A binder for this site on the carboxypeptidase regulatory-like domain-containing protein of Blastopirellula faced a problem of mixed chemistry. Its strands and loops placed aliphatic and aromatic side chains among serines, a histidine and charges of both signs, so covering the nonpolar surface also meant accommodating polar groups.

The target sequence was: MKTRKAVGLGLVALLIGTLGCTAERRLPDRIDVTGKVTLGGEPLPAGSISFSSEKDIADGMVASADIKDGQYAAKVPLGEKKVVIHSIIQTSDPAHEFMDLIPVQYNKKSTLTADVSVGNSEFDFHLTK

The starting design, a 68-residue helical minibinder, was: SEEEEKEKKFQRLLKYFRKTYGEAFEAFEKELGLTKLTLSSLIAAEKRVKPPDEFFTFLHVFQRLVLQ

The predicted pose of the binder on its target:
Amino acid sequence: MKTRKAVGLGLVALLIGTLGCTAERRLPDRIDVTGKVTLGGEPLPAGSISFSSEKDIADGMVASADIKDGQYAAKVPLGEKKVVIHSIIQTSDPAHEFMDLIPVQYNKKSTLTADVSVGNSEFDFHLTK
Amino acid sequence: SEEEEKEKKFQRLLKYFRKTYGEAFEAFEKELGLTKLTLSSLIAAEKRVKPPDEFFTFLHVFQRLVLQ
């Protein structure tokens, strides 16, 4: 008997890590990537950043991190990445419960890139608007 | 219940992402063979479908909202 209701944290993290093309994860050459993110000249207080390639998507190895006080740190596979930045917030207005503070040119229509390699692992993004 | 509230928040956030990224999420749900993506159906889907890039953003945001 048992009322094990607490599944949330572990299962969501597993879903992020296991929804790729295979059950087995392959993480041969991830490195620490760090940087700063600003919006309109100010550090972005909160948000998310992701680094992906077609290979990373296929392998389930898309790297994501929180942005906190204009800074982020993630473990990212080597190579050229498309970078997507969001700051999705939950509002107290029931008519507009969610909004993204980041313009679509940095997410849905992103052309941001990062060429991740040993010796090139710090990337700053100074976003407008 | 706590699980019920998590599912409701999952659905509200998913609705926002479907509105924003429509075709990517529709294609993903169709490939999973689901008429409605739920937290439990996603867990049960297991590793047979390549998610769109936008789906990783969705999961990350949902994880943040649940954890914080």

Every structure here was predicted, and every binding outcome was inferred from those structures rather than measured.

At the outset, the binder's first helix lay against the target's Ile88, Glu97, Phe98 and Lys108. Its fourth helix ran from target Ser52 and Ile57 past Val62, Ser64 and Asp66 to Phe98, and both helices met target His86. Each mutant was compared with the parent, the best design so far, and only improvements were carried forward.

The predicted effect of K47M/L59A was, in a word, neutral. Neither position, in a loop and the fourth helix respectively, had held a steady contact. In a shifted pose, Met47 met target Leu14 and Ala59 met target Leu15, while binder His60 stopped resting on target Ser64.

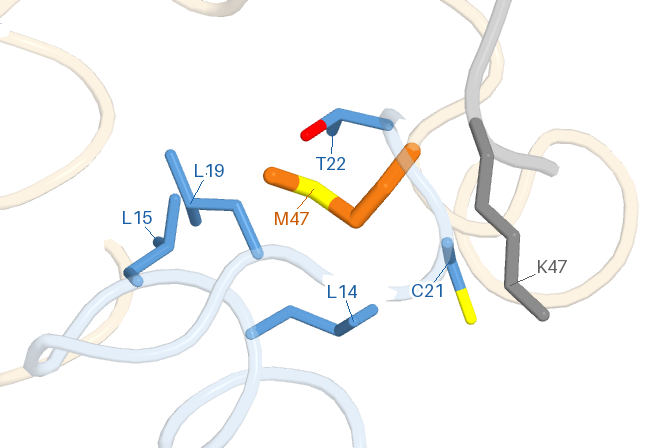
K47M is shown near target Leu14 and Leu15, with the old binder overlaid on the new pose, the old side chain gray, the new one orange and target residues blue. The close-ups each come from a single predicted structure, whose polar contacts are dashed; the text counts only contacts that most of the models share.

Predicted affinity after T20E/D53E turned out higher, and this mutant became the parent. In the first helix, Glu20 kept threonine's backbone hydrogen bond to target Lys108 and added a salt bridge. In the fourth, Glu53 preserved aspartate's contacts with target Ser52, Ile57 and Lys82, and its longer chain also packed against that lysine. Either change could have supplied the gain.

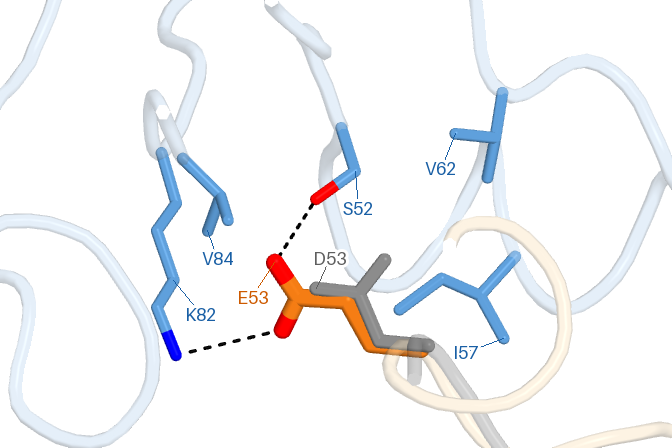
D53E is shown among target Ser52, Ile57 and Lys82.

With L13A/F17H in place, the binder was expected to bind far worse. These first-helix positions had covered target Phe98 and Ile88, and the mutant could not be placed reliably. Shortening the leucine and making the ring polar probably eroded a hydrophobic patch, though their effects were not separated.

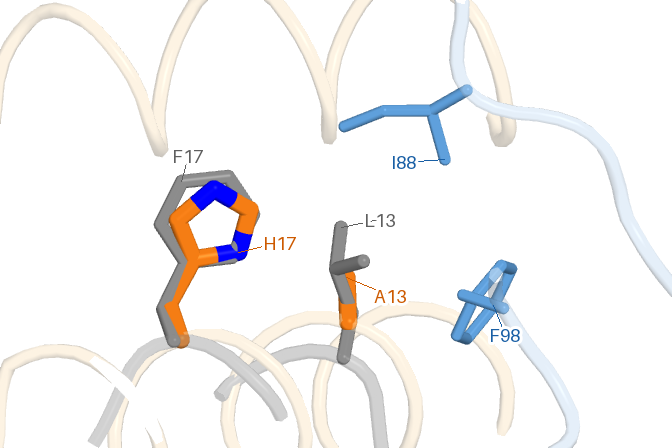
L13A/F17H is shown beside target Ile88 and Phe98.

For R12E/R64E, the computed verdict was worse. Binder Arg12 had formed a salt bridge with target Glu97, and binder Arg64 a hydrogen bond to the backbone of target Ile88. No dependable pose emerged, but glutamate would plausibly repel the former partner and could not donate a hydrogen bond to the latter.

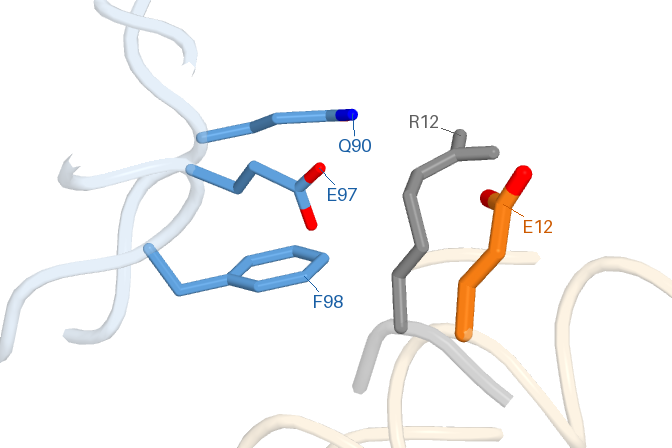
R12E is shown near target Gln90, Glu97 and Phe98.

Modelled affinity following R12P/L13T fell steeply, and the binding geometry became uncertain. The original residues had rested on target Glu97 and Phe98. Proline may have disrupted the first helix, while threonine offered less hydrocarbon to the aromatic ring.

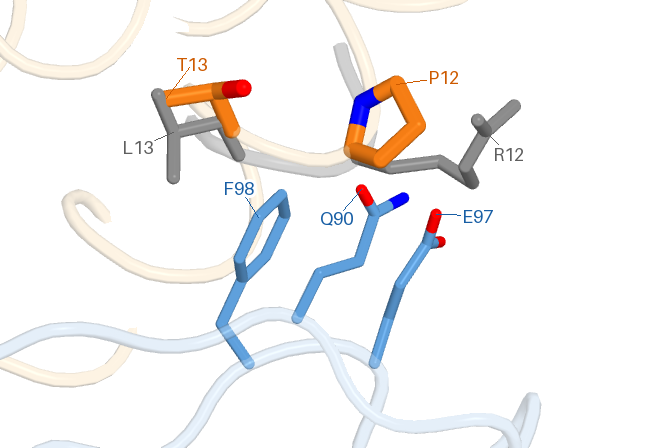
R12P/L13T is shown with target Gln90, Glu97 and Phe98.

Carrying E20F, the binder was predicted to bind about as well as the parent. Phenylalanine surrendered the salt bridge to target Lys108 but kept the backbone hydrogen bond and lay against target His86, Val104, Asn107 and Lys108. Packing apparently compensated for the lost charge pair.

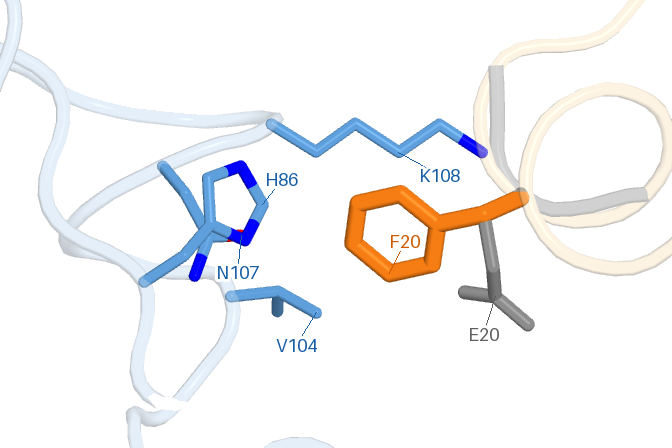
E20F is overlaid on the new pose near target His86, Val104, Asn107 and Lys108.

The prediction for R12W/F56L was, in short, far worse. Binder Arg12 had paired with target Glu97, and Phe56 in the fourth helix had covered target Gly60 and Val62. Loss of the salt bridge was a plausible cause, but the mutant gave no reliable pose and neither change was isolated.

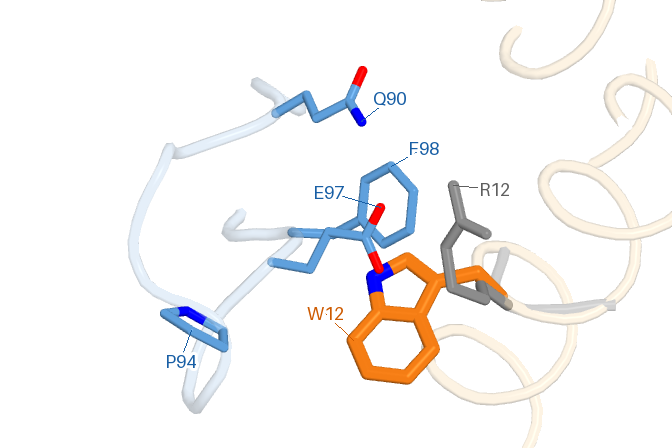
R12W is overlaid on the earlier pose near target Pro94, Glu97 and Phe98.

Computed affinity after Y21V was essentially unchanged. This first-helix tyrosine had hydrogen-bonded to target His86 and packed against it and Lys108, whereas valine only grazed them. The pose shifted, and binder Lys50 gained a hydrogen bond to the backbone of target Ala58, perhaps offsetting some of the loss.

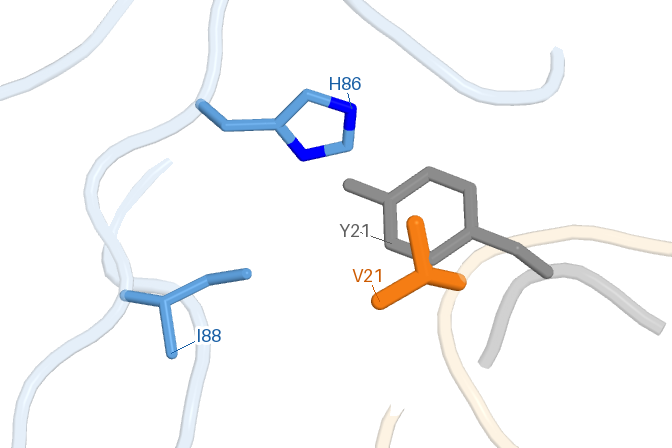
Y21V is overlaid on the new pose beside target His86 and Ile88.

With Y21E/A44E, the binder was expected to hold the target about equally well. In a shifted pose, Glu21 touched target Lys108 but lost His86, while position 44 in the third helix still made no steady contact. The tyrosine's hydrogen bond again appeared dispensable.

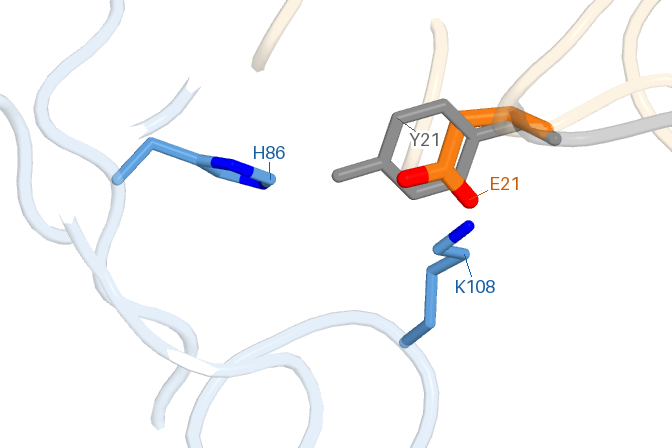
Y21E is overlaid on the new pose beside target His86 and Lys108.

K9Y/H60W was best summed up as neutral in prediction. Tyr9, in the first helix, kept lysine's hydrogen bond to target Gln90 and added packing there and on Phe98. Trp60, in the fourth, retained histidine's hydrogen bond to target Asp66 but lost the one to Ser64. Gains and losses may have cancelled.

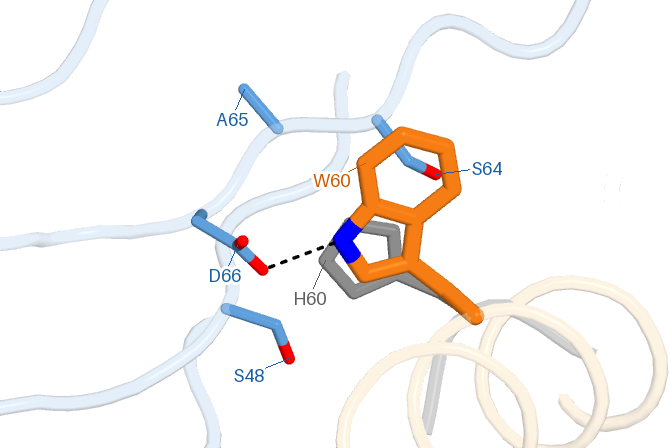
H60W is overlaid on the new pose near target Ser64, Ala65 and Asp66.

Predicted affinity rose with H60R, which gave the next parent. Histidine had hydrogen-bonded to target Ser64 and Asp66. Arginine bonded to both the side chain and backbone of that serine, formed a salt bridge with the aspartate and reached target Ser48. Its long, cationic side chain probably suited this polar strand, although the pose also shifted and altered contacts elsewhere.

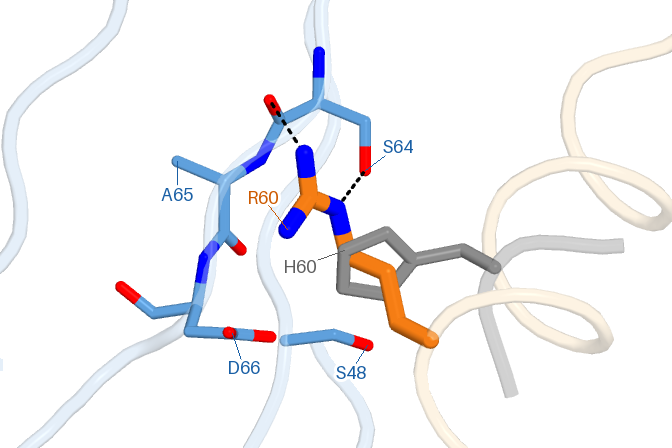
H60R is shown with target Ser48, Ser64, Ala65 and Asp66.

With K9L/P50 substituted for both lysines, the mutant K9L/K50P was predicted to bind better and became the parent. Leu9 lost the hydrogen bond to target Gln90 and only brushed it and Phe98. In the loop, Pro50 exchanged lysine's packing and its bond to the backbone of target Ala58 for glancing contacts. Binder Arg12 gained contact with target Phe98, but the contacts did not readily explain the improvement.

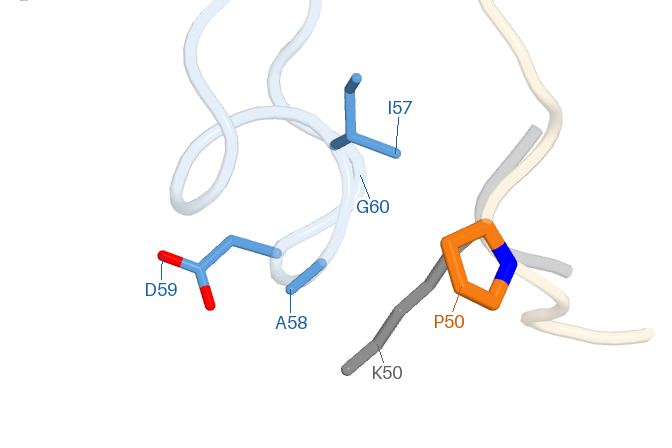
K50P is shown beside target Ile57, Ala58, Asp59 and Gly60.

The computed verdict on P50K/F56L was better, and both changes were kept. The restored lysine regained its bond to the backbone of target Ala58 and lay along Ala58 to Gly60. Leu56 kept phenylalanine's contact with target Val62 and added Ser64, while binder Glu53 switched its hydrogen bond from target Ser52 to His86. Leucine's acceptance here suggested that R12W had been the more damaging half of R12W/F56L.

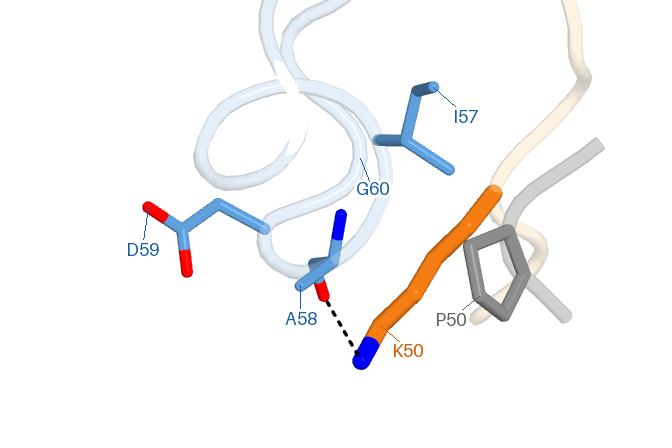
P50K is shown beside target Ile57, Ala58, Asp59 and Gly60.

Modelled affinity following T35K/V49T turned out higher, making this mutant the parent. Neither loop position touched the target steadily before or after, so the contacts left the gain unexplained.

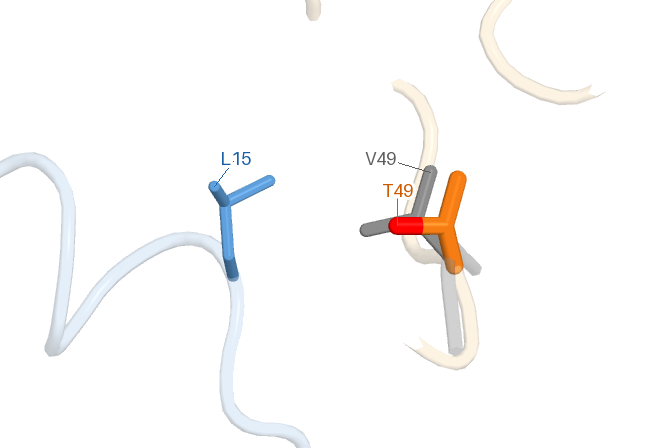
V49T is overlaid on the new pose near target Leu15.

Bearing L39V/R60H, the binder was expected to bind much as before. Position 39, in the third helix, made no steady contact either way. His60 gave up the salt bridge but hydrogen-bonded to target Ser64 and Asp66, and binder Arg64 took over the pairing with that aspartate. This may explain why arginine's earlier advantage did not reappear.

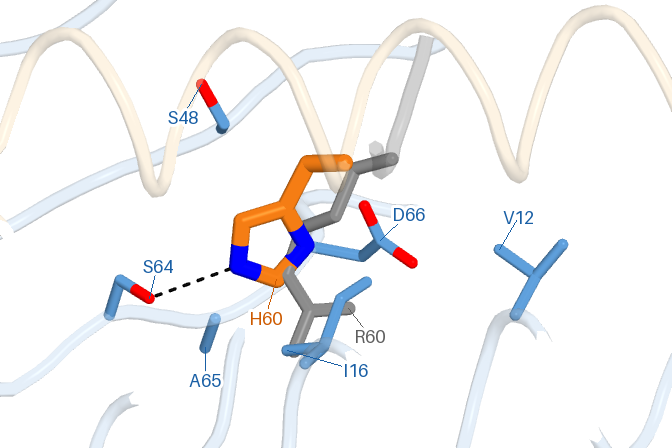
R60H is shown with target Ser48, Ser64, Ala65 and Asp66.

In a word, Y21N/T57L was predicted to be worse. Asn21 lost tyrosine's hold on target His86 and Lys108. In the fourth helix, Leu57 kept threonine's contact with target His86 and added Ile88, but the pose shifted and binder Glu53 lost target Val84 and His86. Since other replacements at position 21 had been tolerated, leucine's bulk was a reasonable, unproven suspect.

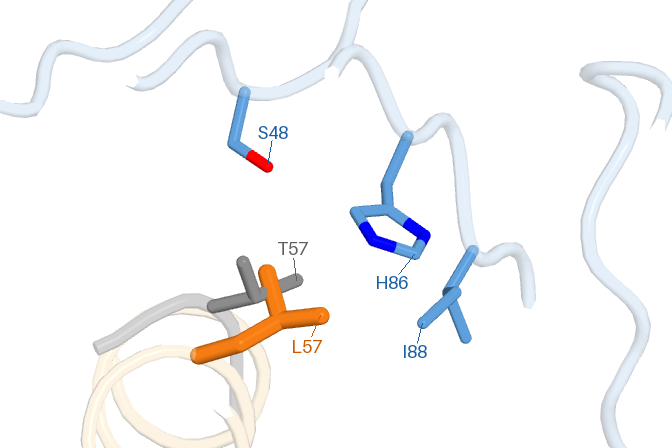
T57L is shown near target Ser48, His86 and Ile88.

Computed affinity after R48K/E53R came out lower. Loop position 48 had no steady contact in either form. In a shifted pose, Arg53 remained against target Val84 and traded glutamate's hydrogen bond to target His86 for one to Ser52. It also brought positive charge close to target Lys82, a likely source of repulsion.

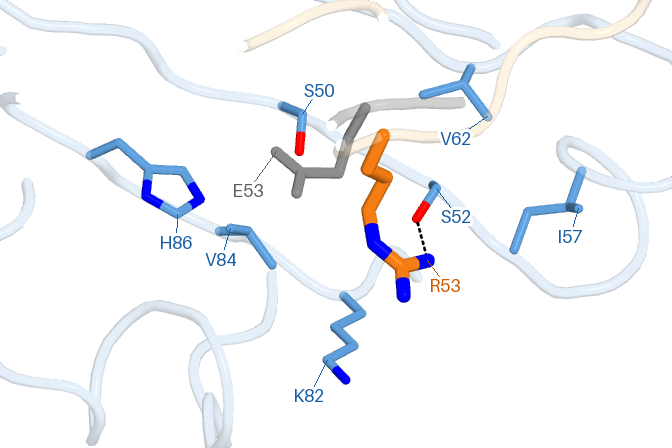
E53R is shown among target Ser52, Lys82, Val84 and His86.

With K6A/K50R in place, predicted binding stayed about the same. Position 6 in the first helix had no steady partner before or after. Arg50 preserved lysine's bond to the backbone of target Ala58 and its packing on target Asp59 and Gly60, consistent with a conservative exchange.

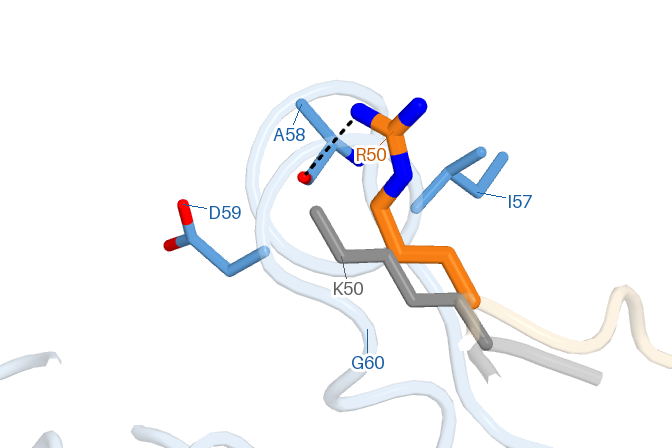
K50R is shown beside target Ile57, Ala58, Asp59 and Gly60.

The best design overall carried K9L/T20E/T35K/V49T/D53E/F56L/H60R. It had a confidently modelled interface and was predicted to bind far better than the starting design.

Its sequence was: SEEEEKEKLFQRLLKYFRKEYGEAFEAFEKELGLKKLTLSSLIAAEKRTKPPEEFLTFLRVFQRLVLQ

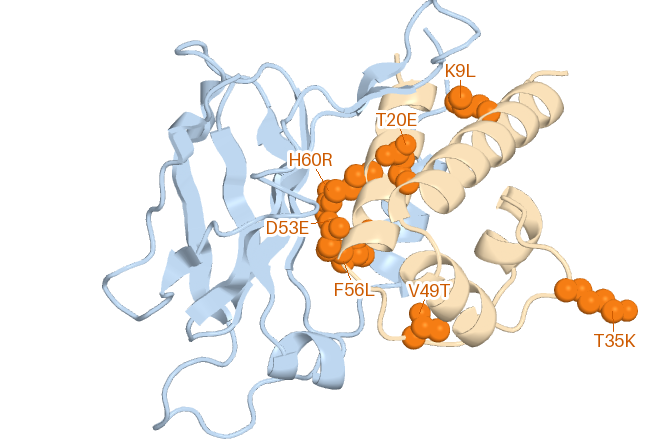
The whole final complex is shown with the target pale blue, the binder pale orange and the side chains that differ from the start as orange spheres.

The predictions favored hydrophobic cover for target Ile88 and Phe98, supplied by binder Leu9, Leu13, Tyr16, Phe17, Val61 and Leu65. Around it they favored complementary polar groups: binder Arg12 at target Glu97, an arginine at binder position 60 or 64 within reach of target Asp66, and binder Glu53 near target Lys82 and His86. Binder Leu56 fitted against target Val62, position 20 accepted glutamate or phenylalanine, and positions 21 and 50 tolerated varied side chains. The warnings all came from paired changes: the predictions disfavored small or polar residues at binder positions 13 and 17, replacing Arg12, leucine at 57 alongside asparagine at 21, and positive charge at 53.